Scientist: The target is a bacterial intein C-terminal splicing domain-containing protein, possibly just one domain of it, and the binder is an 87-residue minibinder.

Target sequence: MDYYQIPSLSSVYLEDSYVLAIHEHDDRLVFDLDVVLTENHPFYNQPKEGEQYCYKRALLRFSGVSYIEWVHRRFVKFTDAAGESDYGNIDVFSKEGDCCALAGDWGEVKVKCSTIELTFVDYD

Starting design: MSRLERILERRKYSSTVFVRVFRRVILEELGSEDVSEREVIEYFREFRKVLREFLRARGFSRRVRLSDEELDELREAFREKLRELRQ

Predicted structure:
């Protein structure tokens, strides 16, 4: 299934979102994101002048994790002209049952989990 | 619908501005070829590199909104890279 069929991810574009960090803790896998919101998202604001999208800081959390497999990892940081850094985008996100596969410039990971949530860092 | 078009549709390469740049160039250059999904993923990774270099060279942030002219220039830069990879 496509990631936007997951309710918490229905109004974002992960392919253009930036991965700021990836954390593994106990039974959690967390992607710290500069996430692109679509116009239908409740937190959507008009893009800032000169910016393509509405970007918000959020945590993509996989909880109740019973299995993590890194097919490979490549944590090479890219820094843009404004001094902001990231590890790339989420170019692949597929889900079949409890099993998710995610990939981008930072690597490829398979995760089996019970819950997938997107939690916004408070800027309000 | 070609194999390439089906791969691009499944992978949502038509949903965002930069991803549409990739999609357009790939279809123009490879639309008549039998291209595997693995090859498309690899070409997308190369597109990401071209995009990063393009933005860095112009002093742009990764969040920048490009003009139509700049999008055309990005398209040409990726087309050139794609042709090099296929030599």
């Amino acid at each position: 299934m496509d990631y936007y069929q997951i309710p918490s991810l229905s109004s974002v574009y992960l392919e253009d979102s930036y991965v700021l960090a990836i954390h593994e803790h106990d039974d959690r896998l967390v992607f710290d994101l500069d996430v692109v919101l679509t116009e239908n998202h409740p937190f959507y604001n008009q893009p800032k002048e000169g910016e393509q999208y509405c970007y918000k800081r959020a945590l993509l959390r996989f909880s109740g994790v019973s299995y993590i497999e890194w097919v490979h990892r490549r944590f090479v940081k890219f820094t843009d002209a404004a001094g902001e850094s990231d590890y790339g985008n989420i170019d692949v996100f597929s889900k079949e049952g409890d099993c998710c596969a995610l990939a981008g410039d930072w690597g490829e990971v398979k995760v089996k989990c019970s819950t997938i949530e997107l939690t916004f860092v408070d800027y309000d | 619908m070609s194999r390439l078009e089906r791969i691009l549709e499944r992978r949502k390469y038509s949903s965002t501005v930069f991803v549409r740049v990739f999609r357009r160039v790939i279809l123009e250059e490879l639309g008549s070829e039998d291209v595997s999904e693995r090859e498309v993923i690899e070409y997308f990774r190369e597109f990401r590199k071209v995009l990063r270099e393009f933005l860095r060279a112009r002093g742009f942030s990764r969040r920048v909104r490009l003009s139509d002219e700049e999008l055309d220039e990005l398209r040409e830069a990726f087309r050139e890279k794609l042709r090099e990879l296929r030599q």

How does the binder sit?

Colleague: Its helix 2 and the start of helix 3 lie against target Y4, Y13, D16, Q52 and Y53. Helix 4 faces target F78, N89 and D91, and the following loop sets binder R62 and R63 among the target's acidic D34, E51, E84 and D86. Structures and binding changes alike are computed, not measured, with outcomes based on how a structure prediction model rates each interface.

Scientist: The first trial combines T16S, R38E and L55K. Binder T16, in a loop, rests against target Y13, D16 and Y53 and hydrogen-bonds to D16. R38 and L55, in helix 4, make no lasting contact. What happens?

Colleague: It ranks better, and all three mutations enter the running best. Serine keeps the bond to target D16 and adds one to Y53, while lysine reaches target Y18. E38 stays off the interface. Binder F18 also settles against target Q52 and Y53, and binder F44 against target E15. The new polar contacts may help, but no single mutation can take the credit.

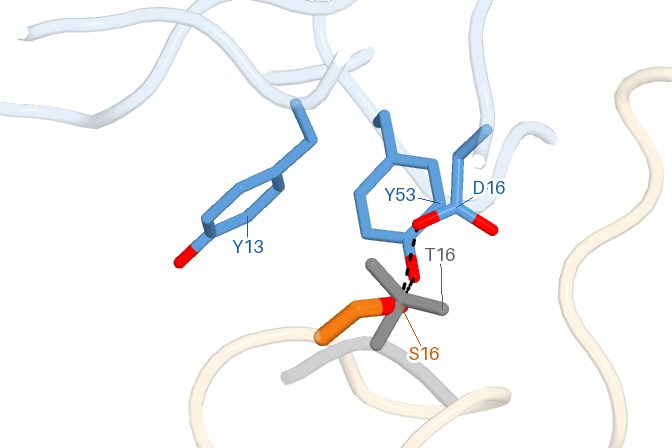
T16S beside target Y13, D16 and Y53, with the old side chain gray, the new one orange and target residues blue. These views use one predicted model apiece and draw its polar contacts as dashes; some don't hold up in repeat predictions, and the text doesn't count them.

Scientist: What about S15N? This helix 2 serine lies against target Y13 and hydrogen-bonds to it through the backbone.

Colleague: The ranking hardly moves, so serine stays. Asparagine only grazes target Y13, which suggests the serine's contacts contribute little here.

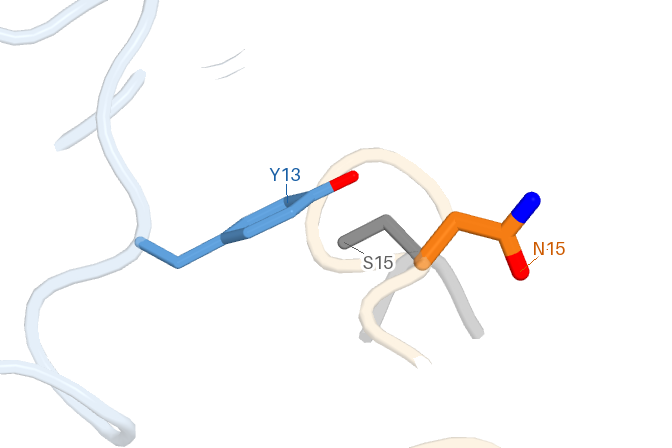
S15N beside target Y13.

Scientist: Next is S61Y, in the loop after helix 4. The serine just brushes target D80, A81 and A82.

Colleague: Computed binding is about the same, and the mutation is not kept. Tyrosine hydrogen-bonds to target E51 and lies against E51 and A82. Contacts along helix 4 shuffle too, so gains and losses may cancel.

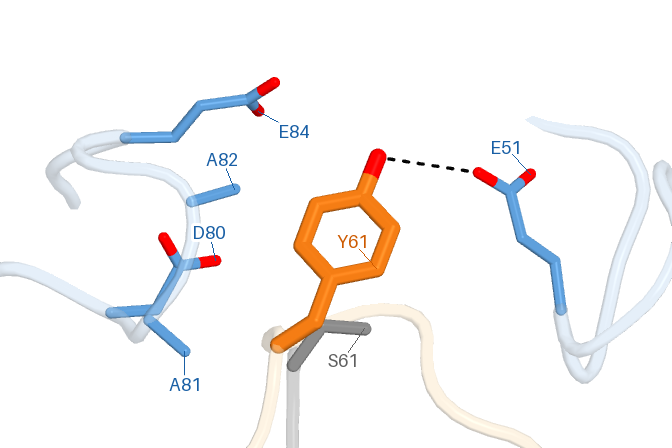
S61Y near target E51, D80, A81, A82 and E84.

Scientist: And F44Y? That helix 4 phenylalanine sits against target E15 and D91.

Colleague: Computed binding goes down, so F44 remains. Tyrosine still touches target E15 but leaves D91. Its added hydroxyl finds no hydrogen bond on the target, and may be awkward to accommodate there.

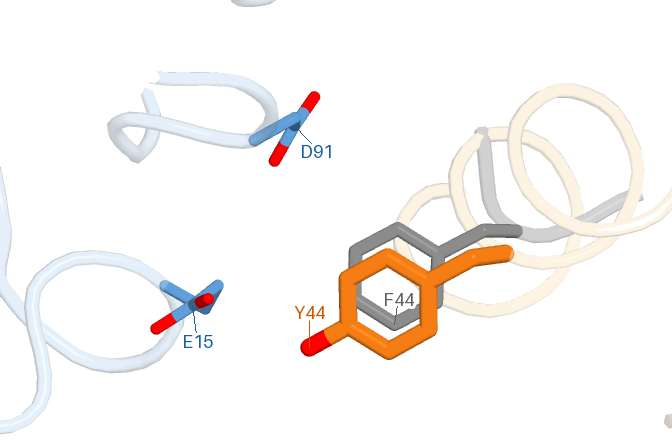
F44Y beside target E15 and D91.

Scientist: Now S15A, K55L and R63K together. Binder S15 contacts target Y13, and K55 bonds to target Y18. R63 forms salt bridges with target D34, E51 and E84, lies against E51 and Y55, and sits near the like-charged K48.

Colleague: This variant is inferior by the score and is set aside. Alanine touches target Y13 without the hydrogen bond, leucine loses Y18, and lysine retains only the salt bridge to D34. Binder F18 and F44 also lose the contacts gained in the first trial. Thinner polar bonding is a plausible cause, though the mutations can't be separated.

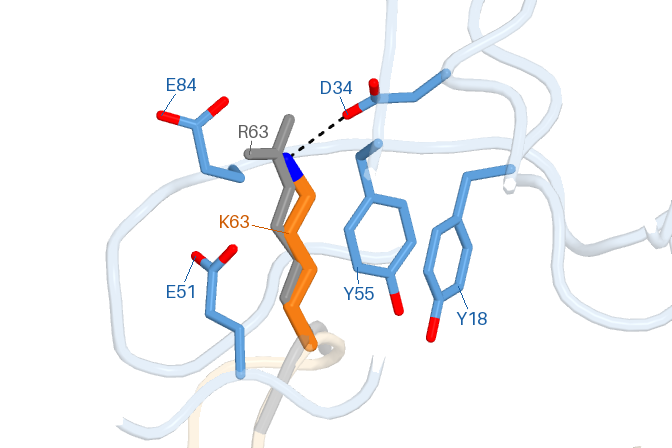
R63K among target Y18, D34, E51, Y55 and E84.

Scientist: What does R52F do? In the running best, this helix 4 arginine leans on target F78.

Colleague: The design is predicted to bind more weakly, so arginine stays. Phenylalanine touches both target F78 and T79, yet gives up a positive charge near an acidic surface. In the starting design, binder R52 pairs with target D86, so that charge may matter more than aromatic contact.

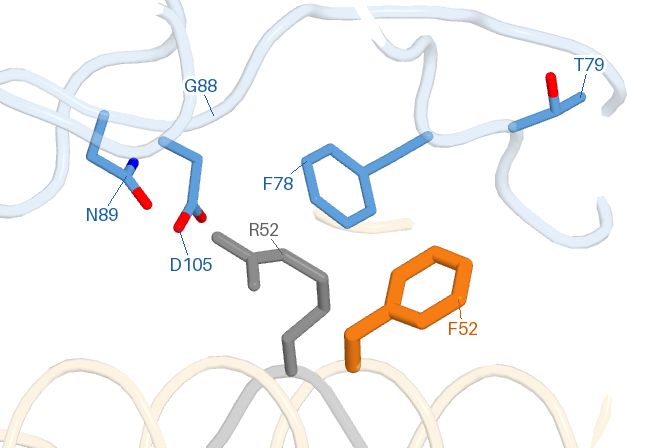
R52F near target F78, T79, G88, N89 and D105.

Scientist: Then R65N. This loop arginine runs along target G50, E51 and Q52, with a backbone-to-backbone hydrogen bond to G50.

Colleague: It ranks worse and is dropped. Asparagine preserves all those contacts, so they don't explain the result. Binder R48 loses its bond to target N89, and removing a positive charge near target E51 could also contribute.

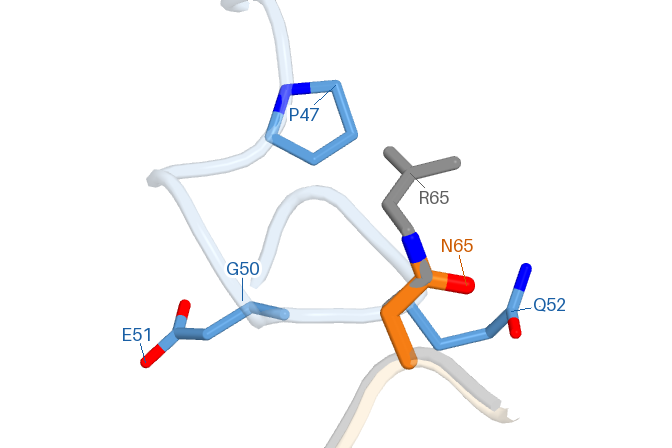
R65N beside target P47, G50, E51 and Q52.

Scientist: How about V17I, R62K and R63Q? Binder V17, in helix 3, touches target Q52 and Y53. R62 salt-bridges to target D34, E84 and D86 and makes backbone hydrogen bonds with Y18 and D80. R63 pairs with target D34, E51 and E84.

Colleague: They come out about level with the running best, which stands. Isoleucine keeps a backbone bond to target Y53 but no longer nestles against it. Lysine holds the backbone bonds and pairs with target D80 and E84, while glutamine hydrogen-bonds to D34. Apparently the loop can do without these particular arginines, at least in this combination, where a positive charge and polar bonds remain.

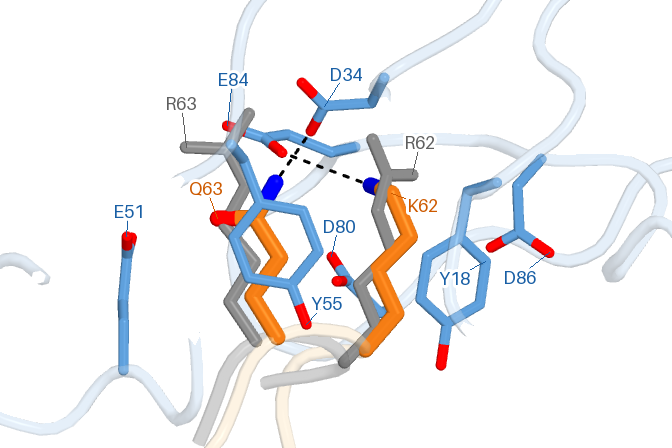
R62K and R63Q among target Y18, D34, E51, Y55, D80, E84 and D86.

Scientist: Next comes R45W, in helix 4. The arginine only skims target V92 and A103.

Colleague: Predicted binding weakens, and R45 is retained. Tryptophan lies against target D91, but binder F18 comes away from target Q52 and Y53, and binder F44 from target E15. The bulky ring may shift how the binder sits, and it cannot complement D91's charge.

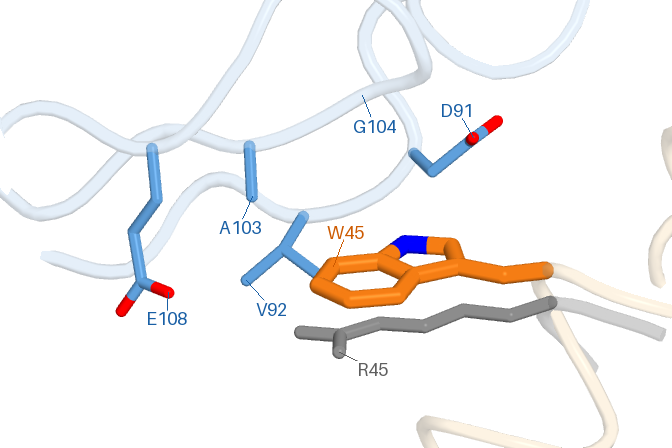
R45W near target D91, V92, A103, G104 and E108.

Scientist: And R63Y alone, replacing the arginine that bridges to target D34, E51 and E84?

Colleague: By the score it is inferior, so it goes no further. Tyrosine contacts target Y18, D34, E51 and Y55 and hydrogen-bonds to D34. The salt bridges vanish, as does the one between binder R62 and target E84. Since neutral glutamine was tolerated alongside other mutations, charge may not be the whole story. A rigid ring may also disturb its neighbor.

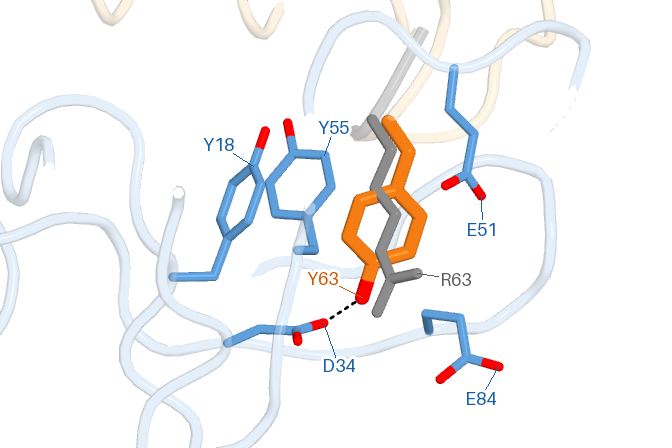
R63Y among target Y18, D34, E51, Y55 and E84.

Scientist: What about R52M, at the arginine resting on target F78?

Colleague: Computed binding falls, leaving the running best unchanged. Methionine loses target F78 and makes only glancing contact with G88, N89 and D105. With both an aromatic and a flexible nonpolar replacement ranking worse, arginine's charge or polarity looks useful here.

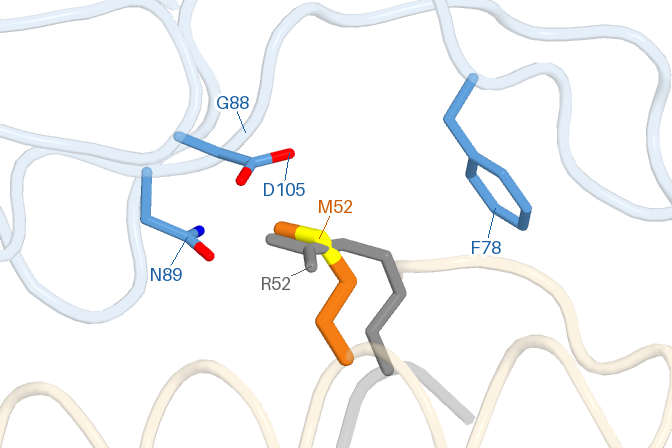
R52M near target F78, G88, N89 and D105.

Scientist: Now S32G, at a loop serine with no persistent target contact.

Colleague: There is no appreciable change in rank, and it isn't adopted. Glycine makes no lasting contact either, as fits a position away from the interface.

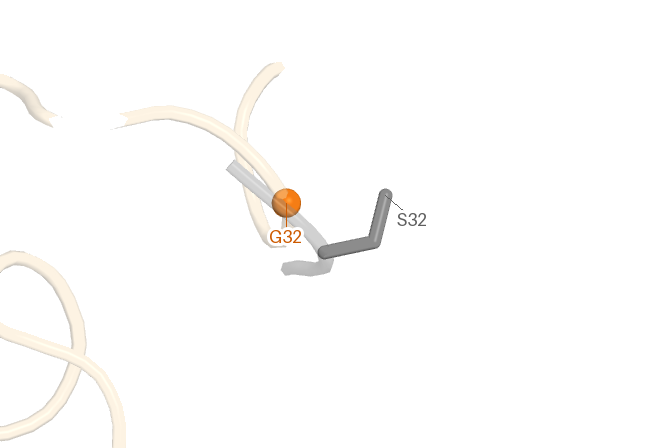
S32G, with no target residue near enough to be drawn.

Scientist: What happens with R10S? This arginine, in the loop before helix 2, lightly touches target D2 and Y4.

Colleague: The variant is predicted to bind more tightly and becomes the running best. Serine merely grazes target Y4, while binder V17 loses its backbone bond to target Y53 and binder F44 leaves target D91. The contacts don't account for the gain. Perhaps a long, flexible side chain was contributing little at this edge.

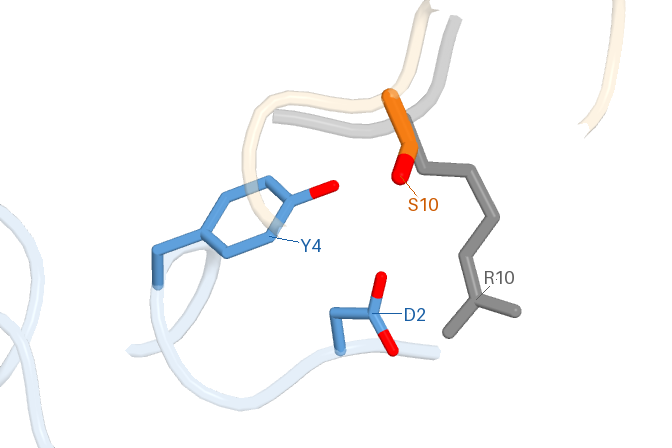
R10S near target D2 and Y4.

Scientist: Then S15G. In the new running best, that serine is scarcely in contact with target Y13.

Colleague: Computed binding goes up, and glycine is carried forward. Its backbone hydrogen-bonds to target Y13. Binder V17 and F18 both gain backbone bonds to target Y53, and V17 rests against it too. Having no side chain may let this stretch sit closer or bend more favorably, which neither asparagine nor alanine would allow as readily.

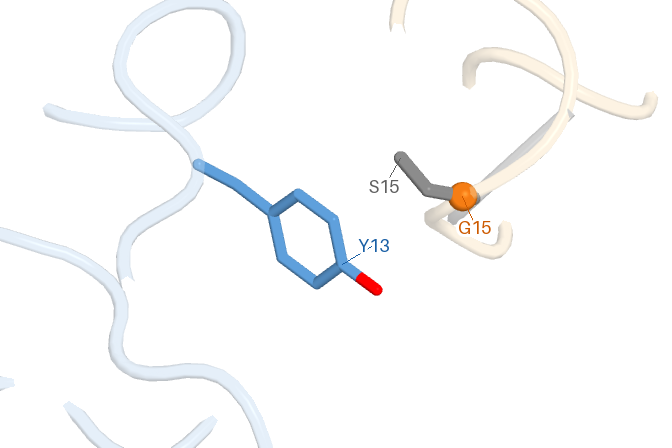
S15G beside target Y13.

Scientist: And S16T, restoring the original residue? The serine touches target Y13 and Y53 and hydrogen-bonds to D16 and Y53.

Colleague: It ranks much the same, so serine remains. Threonine keeps the bond to target D16 and lies against it, but loses the bond to Y53. Either small hydroxyl residue seems to serve, which hints that T16S was not the main source of the first trial's gain.

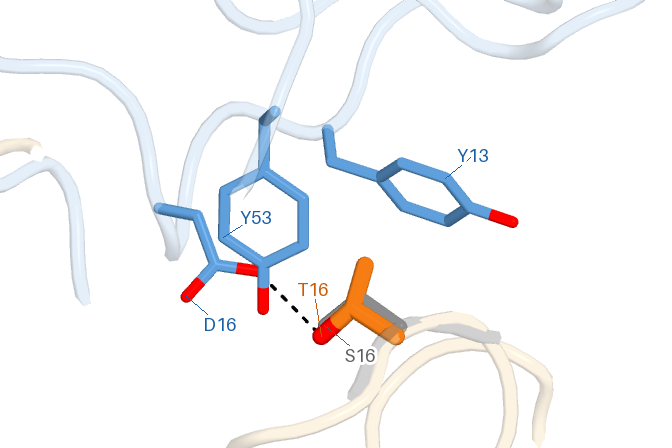
S16T beside target Y13, D16 and Y53.

Scientist: What about R45Q, R62V and R65S together? Binder R45 now salt-bridges to target D91 and bonds to the backbone of G104. R62 pairs with target D34, E84 and D86, and R65 lies along target G50, E51 and Q52.

Colleague: This design ranks far worse and is discarded. Glutamine still touches target D91 but loses the salt bridge and the G104 bond. Valine keeps the backbone bonds to target Y18 and D80, with no salt bridges. Serine bonds to target G50 but leaves E51. Binder R11 also loses contacts with target Y4 and Y13. Stripping so much positive charge from an acidic interface is the likely cause, though each mutation's share is unknown.

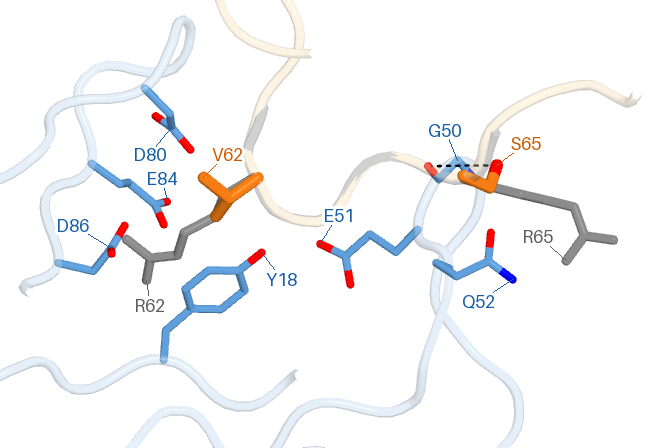
R62V and R65S among target Y18, G50, E51, Q52, D80, E84 and D86.

Scientist: Which design is best overall?

Colleague: The one carrying R10S, S15G, T16S, R38E and L55K. It ranks far better than the start, and its predicted interface is confident.

Final design: MSRLERILESRKYSGSVFVRVFRRVILEELGSEDVSEEEVIEYFREFRKVLREFKRARGFSRRVRLSDEELDELREAFREKLRELRQ

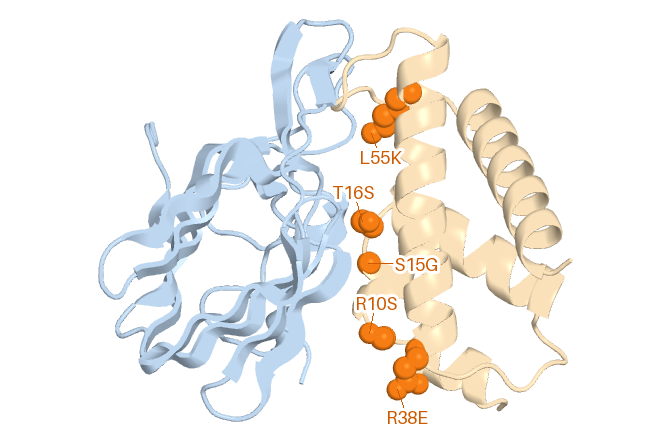
The final complex, with the target pale blue, the binder pale orange and side chains that differ from the start as orange spheres.

Scientist: So what does this target want from a binder?

Colleague: The predictions favor positive side chains facing its acidic patches. Binder R45 meets target D91, R48 meets D16, R52 meets D86, and R62 and R63 share the cluster around D34 and E84. R48 was never varied, so its role rests on contacts alone. Arginine is also preferred at binder 65, while lysine at 62 with glutamine at 63 is tolerated in one combination.

Near target Y4, Y13 and Y53, the predictions favor small residues: serine at binder 10, glycine at 15, and serine or threonine at 16, with V17 and F18 bonding to target Y53 through their backbones. Phenylalanine suits binder 44 better than tyrosine, and lysine at 55 offers a hydrogen bond to target Y18, though its benefit was never isolated. They disfavor aromatic rings at binder 45, 52 and 63, methionine at 52, and above all removing the charges at 45, 62 and 65 together.